User: A methionine on a helix of a Streptomyces ester cyclase lies under the CDR3 loop of a designed nanobody.

The cyclase is the target: MSEQNVERNKRNFRRLQQEVIVGGDTSLVPELMGPQLRILRGGDDSFLLLGGRKVPEGRVITREQFIEMYRATVGAPAVHRRTIKEMHGEDDLVWARWTIEEEHDSDRYGVPPTGRILTIDEVAMVRFDDQGRMIEGWFMRDPVEILDQIGARVTVDPASAE

The nanobody is the starting binder: QVQLVESGGGLVQPGGRLRLSCAASGFTFSRYVMQWYRQSPGTERELVAAITSRNGLTDYGDSVKGRFTISRDNAKTTVYLEMNSLKPEDTATYYCSAFLYDVEYWGRGTQVTVSS

What surrounds that methionine?

Advisor: Every structure and binding change here is computed from predicted interfaces, not measured. Binder Phe99, Leu100 and Tyr101 gather around target Met69, while polar contacts reach target Arg59, Glu68 and Asp107.

User: Does the binder grip more tightly with Asp59Glu, Phe99Leu and Asp102Glu?

Advisor: Seemingly not; its predicted grip loosens. Originally, CDR2's Asp59 touches target Thr62, Phe99 nestles among target Ile39, Arg59, Ile61 and Met69, and Asp102 pairs with target Arg108 and Arg141. Altered side-chain sizes may spoil these fits, but the variant has no reliable pose.

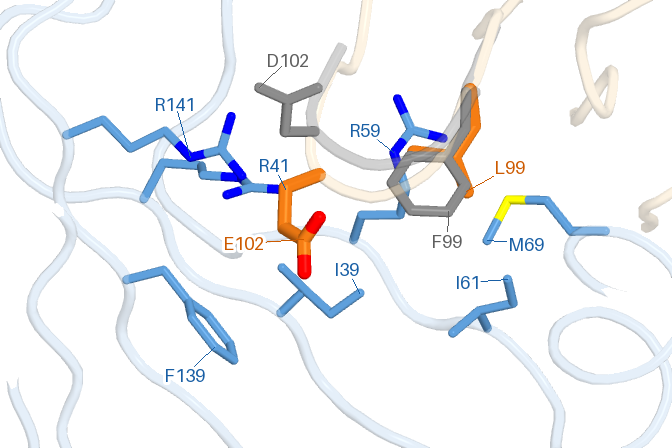
Asp102Glu and Phe99Leu are overlaid on the earlier pose, old side chains gray and new orange, with target Ile39, Met69 and Arg141 in blue. Only one of the repeated predictions is pictured each time, with dashes for its possible hydrogen bonds; only those that persist from model to model count as bonds in the text.

User: Would Tyr32Val and Val33Glu in CDR1 give the target a stronger partner?

Advisor: No, a weaker one is predicted. Valine cannot reproduce Tyr32's hydrogen bond to target Asp107, and glutamate adds charge where Val33 grazes target Gln65. Either could matter; the new placement is uncertain.

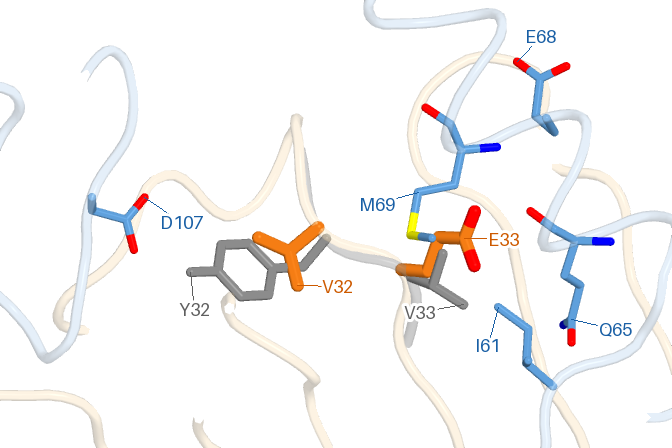
Val33Glu and Tyr32Val are overlaid on the earlier pose beside target Gln65 and Asp107.

User: Should I expect Phe27Arg and Tyr105Phe to change binding?

Advisor: Expect a change for the worse. Binder Phe27 skims target Asp107, and Tyr105 rests against target Leu49. Without a dependable new pose, these contacts do not explain the decline.

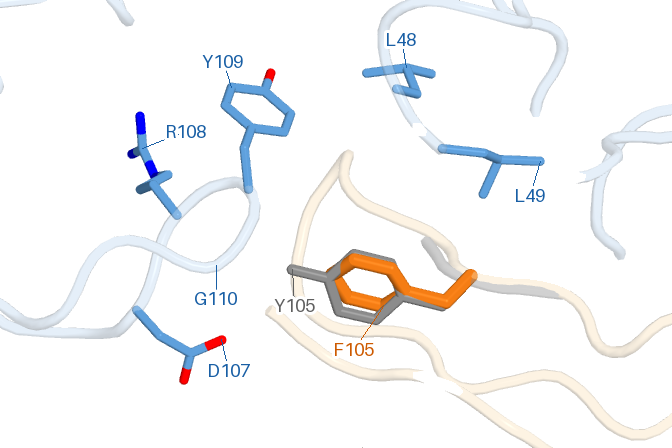
Tyr105Phe is overlaid on the earlier pose near target Leu49 and Arg108.

User: Would Thr28Ile and Asp59Gln be worth keeping?

Advisor: No, predicted binding declines. The binder loses a hydroxyl near target Asp107 and a charge beside target Thr62, but its pose is too uncertain to reveal a cause.

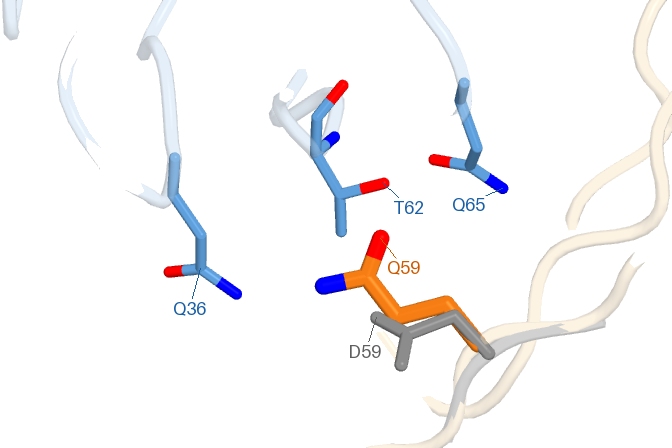
Asp59Gln is overlaid on the earlier pose near target Thr62.

User: Does Asp59Gln with Tyr32Arg tighten the hold?

Advisor: Seemingly not; the modelled hold loosens. Arginine might suit acidic target Asp107, yet no trustworthy pose shows it replacing the tyrosine's hydrogen bond. The starting sequence remains the working design.

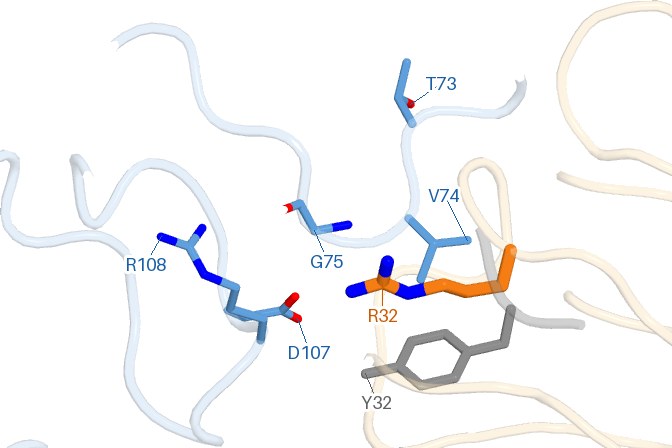
Tyr32Arg appears with target Asp107 and Arg108.

User: Could Arg54Phe and Tyr101Lys make a stronger partner?

Advisor: Yes, a stronger one is predicted, and it becomes the working design. In CDR2, Phe54 keeps the contact with target Ala72, perhaps suiting that nonpolar residue better. Lys101 preserves contacts with target Met69, Tyr70 and Thr73, trading a hydrogen bond to target Arg41 for one to the backbone of target Ala76.

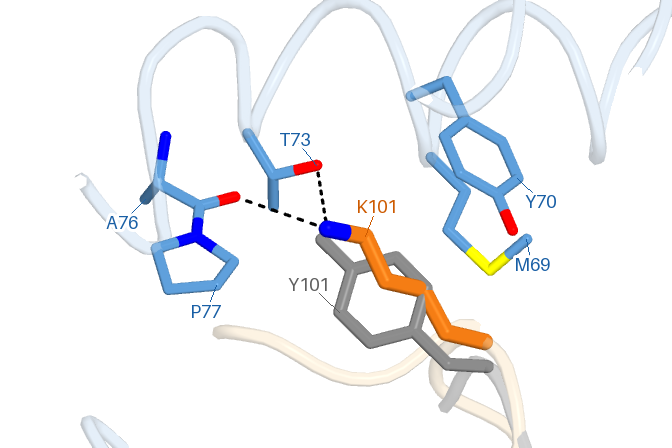
Tyr101Lys appears with target Met69, Tyr70, Thr73 and Ala76.

User: Do Ser53Pro and Glu104Asp leave binding intact, or change it?

Advisor: They leave predicted binding about the same and are not adopted. Pro53 only brushes target Glu68. The shorter Asp104 keeps a salt bridge to target Arg41 but loses the one to target Arg59.

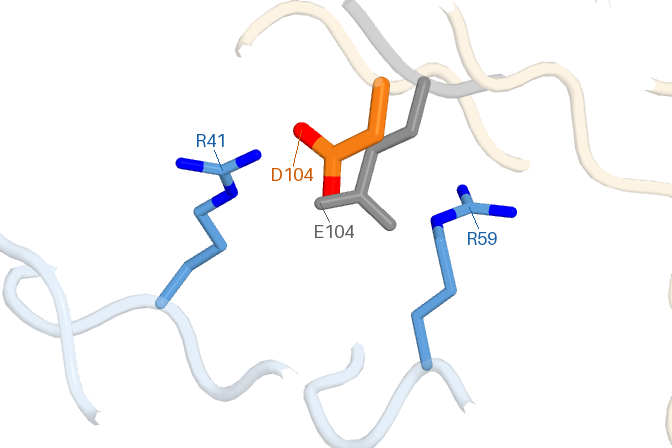
Glu104Asp appears with target Arg41 and Arg59.

User: Are Asn55Pro, Leu100Gly and Tyr105Leu worth adopting?

Advisor: No, computed binding falls. Proline cannot donate Asn55's hydrogen bond to target Glu68, and glycine removes Leu100's side chain from target Met69. Tyr105 has little contact to lose. These are inferences, since the pose is unresolved.

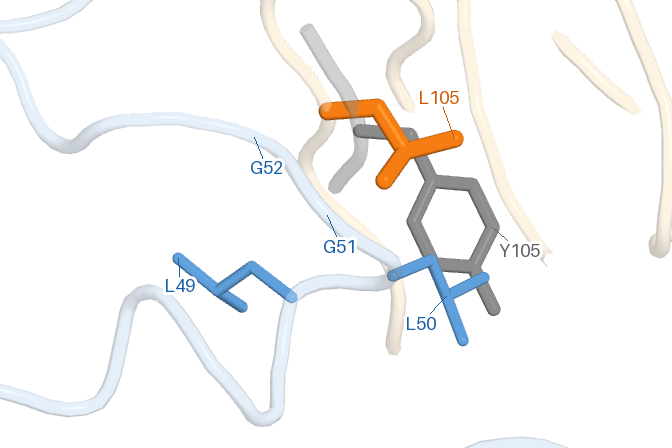
Tyr105Leu appears with target Leu49 and Leu50.

User: Do Thr52Ser, Asn55Gly and Lys101Trp tighten the grip?

Advisor: Apparently not; the predicted grip slackens. Beforehand, Thr52 touches target Gln65, Asn55 bonds to target Glu68, and Lys101 bonds to target Thr73 and Ala76. No convincing pose emerges, and no single substitution can be blamed.

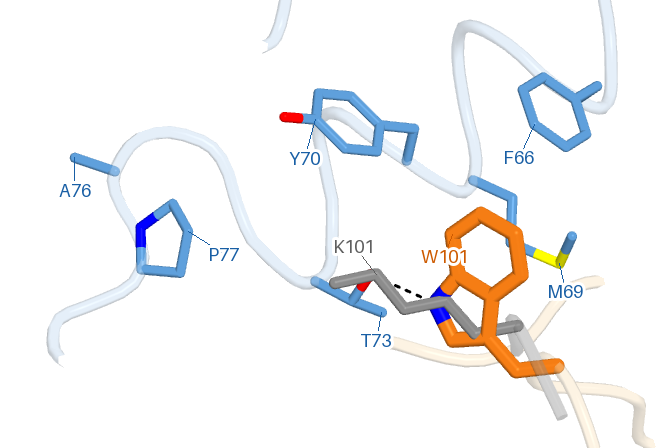
Lys101Trp appears with target Phe66, Met69 and Tyr70.

User: Would Gly26Thr and Val33Leu yield a stronger partner?

Advisor: Yes, by prediction, and both join the working design. Where valine only grazes target Gln65 and Met69, the longer leucine presses against them, plausibly filling a gap. Thr26 comes within reach of target Asp107, and binder Phe27 gains contact with target Pro112.

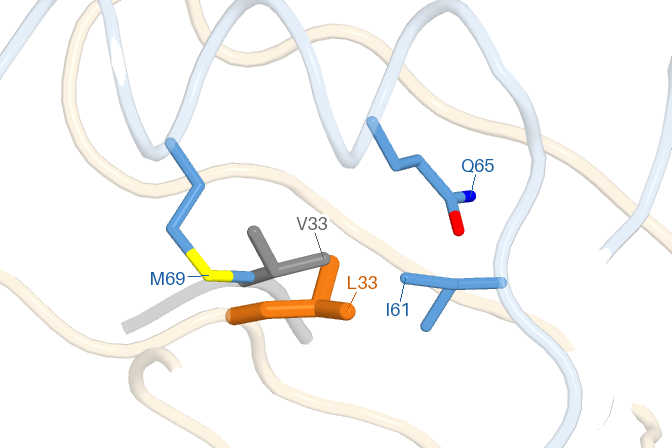
Val33Leu appears with target Ile61, Gln65 and Met69.

User: Should Arg31Gln, Lys101Trp and Glu104Asp alter binding?

Advisor: Yes, for the better in the predictions, so all are kept. Gln31 retains the bond to target Asp105's backbone and adds contact with target Thr73 and Ser106. Trp101 gives up lysine's hydrogen bonds and lies against target Phe66, Met69 and Tyr70, a plausible home for an aromatic ring. Asp104 pairs with target Arg59 but no longer Arg41.

The pose also shifts. Trp101 and Asp104 both appear in earlier discarded variants, so their companions seem to matter.

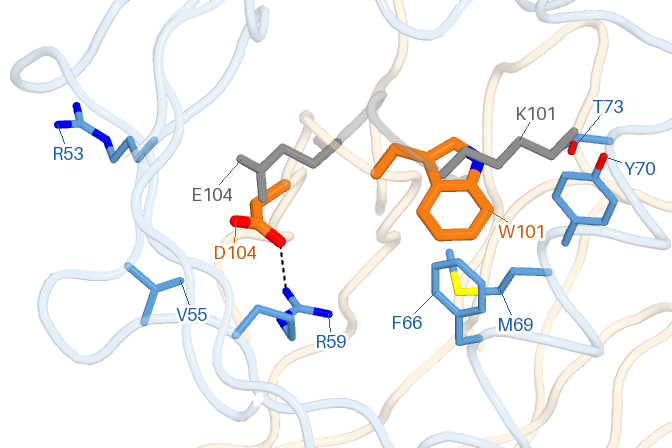
Lys101Trp and Glu104Asp appear with target Arg59, Phe66, Met69 and Tyr70.

User: Would Tyr32Gly and Phe99Tyr be worth keeping?

Advisor: No, predicted binding drops sharply. Glycine loses Tyr32's hydrogen bonds to target Asp107 and Arg108, and neighbouring CDR1 contacts vanish as the pose moves. Tyr99 brings a hydroxyl to a largely nonpolar patch and loses target Ile61.

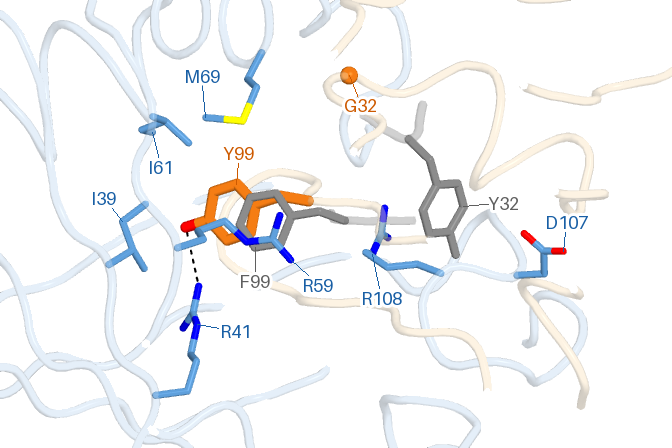
Phe99Tyr and Tyr32Gly appear with target Ile61, Asp107 and Arg108.

User: Does the binder hold more tightly with Gln35Tyr, Ser53Pro and Asn55Ser?

Advisor: Seemingly yes, as modelled, and all carry forward. Tyr35 lies against target Arg59 without glutamine's hydrogen bond. Pro53 meets target Glu68, Met69 and Ala72, where serine has no lasting contact, while Ser55 maintains the bonds to Glu68. Proline's closer fit in this trial may reflect its changed neighbours.

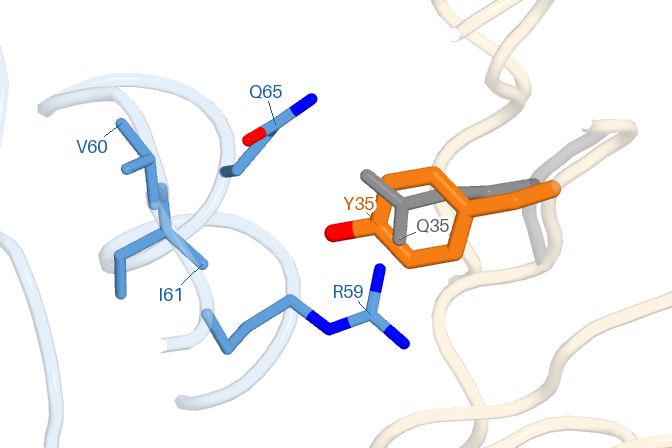
Gln35Tyr appears with target Arg59 and Ile61.

User: Could Leu57Ile, Ala98Ile and Asp102Tyr make a stronger partner?

Advisor: No, a far weaker one is predicted. Ile57 loses contact with target Glu68, and Ile98, like alanine, only skims target Arg59. Tyr102 makes new hydrogen bonds but forfeits the salt bridges to target Arg108 and Arg141, suggesting that added contact may not replace charge here.

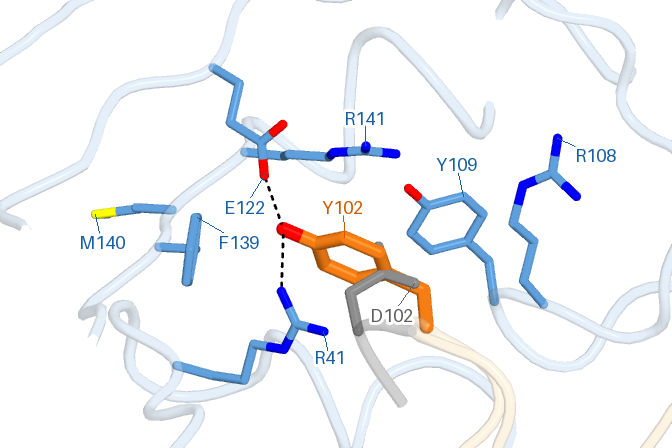
Asp102Tyr appears with target Arg41, Arg108, Glu122 and Arg141.

User: Would Tyr35Gln, Leu57Phe and Leu100Val leave binding intact?

Advisor: They change it for the worse in the predictions. Gln35 regains its bond to target Arg59 and Phe57 reaches target Glu64, but the shorter Val100 loses leucine's packing against target Met69 and Arg108. That loss, with some CDR1 contacts, may outweigh the gains.

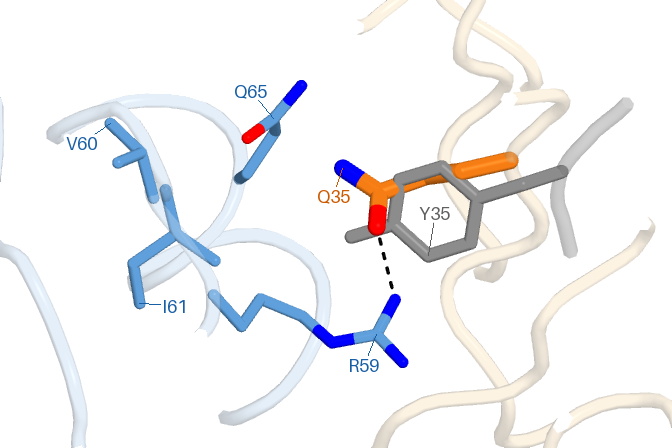
Tyr35Gln appears with target Arg59 and Val60.

User: Are Tyr35Glu, Pro53Phe and Phe99Tyr worth adopting?

Advisor: No, computed binding declines steeply. Glu35 forms a salt bridge with target Arg59, but bulky Phe53 loses proline's fit against the helix, and Tyr99 loses target Ile39. Both trials containing Tyr99 fare badly, though neither isolates it.

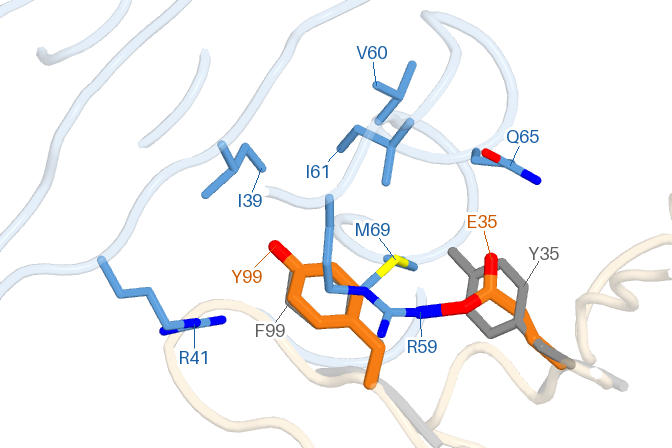
Phe99Tyr and Tyr35Glu appear with target Ile39, Arg59 and Ile61.

User: Do Thr52Gly, Phe54Trp and Val103Ile tighten the hold?

Advisor: Seemingly not; the predicted hold weakens. Gly52 loses threonine's hydrogen bond to target Glu68. Trp54, perhaps too large, only grazes the helix where phenylalanine covers target Glu68, Arg71 and Ala72. Ile103 loses target Tyr109, and binder Tyr32's contacts also disappear.

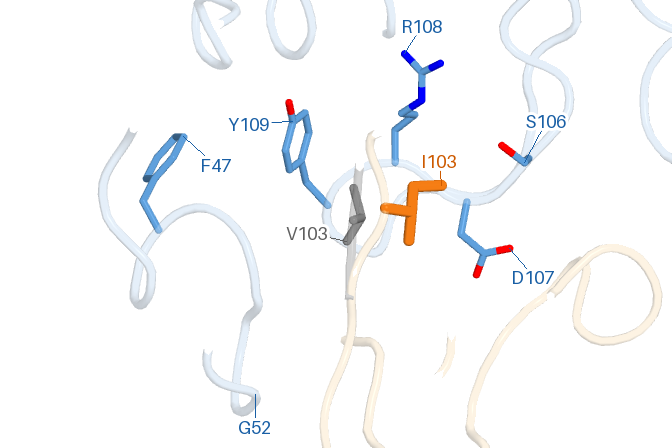
Val103Ile appears with target Arg108 and Tyr109.

User: Which design comes out best?

Advisor: The working design with Gly26Thr, Arg31Gln, Val33Leu, Gln35Tyr, Ser53Pro, Arg54Phe, Asn55Ser, Tyr101Trp and Glu104Asp. It is predicted to bind far better than the start, with a confidently modelled interface. Positions count sequentially along the chain, without an antibody numbering scheme.

Its sequence is: QVQLVESGGGLVQPGGRLRLSCAASTFTFSQYLMYWYRQSPGTERELVAAITPFSGLTDYGDSVKGRFTISRDNAKTTVYLEMNSLKPEDTATYYCSAFLWDVDYWGRGTQVTVSS

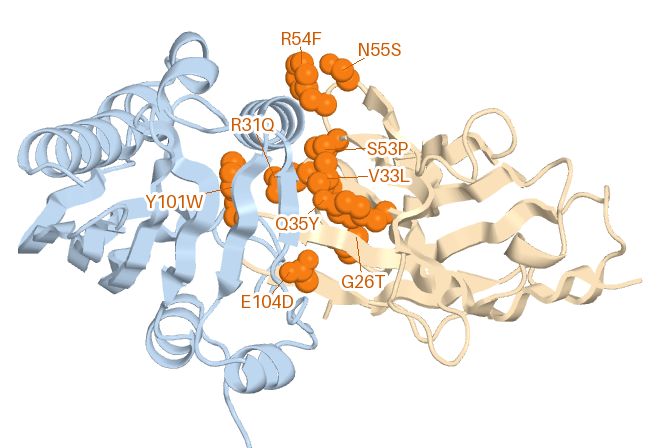
The final complex shows the target in pale blue, the binder in pale orange and the substituted side chains as orange spheres.

User: What does this target want from a binder?

Advisor: The predictions favor nonpolar cover around target Met69 and its helix, supplied by binder Leu33, Pro53, Phe54, Phe99, Leu100 and Trp101. Around that core, they favor small hydrogen-bonding side chains at binder positions 52 and 55 for target Glu68, and Tyr32 with nearby threonines for target Asp107. Target Arg108, Arg141 and Arg59 suit acids at binder positions 102 and 104, with Tyr35 lying against Arg59.

Because the substitutions come in groups, each preference is an inference. The predictions discourage replacing binder Tyr32, adding a hydroxyl to Phe99, removing Asp102's charge, shrinking Thr52 or Leu100, and enlarging Pro53 or Phe54.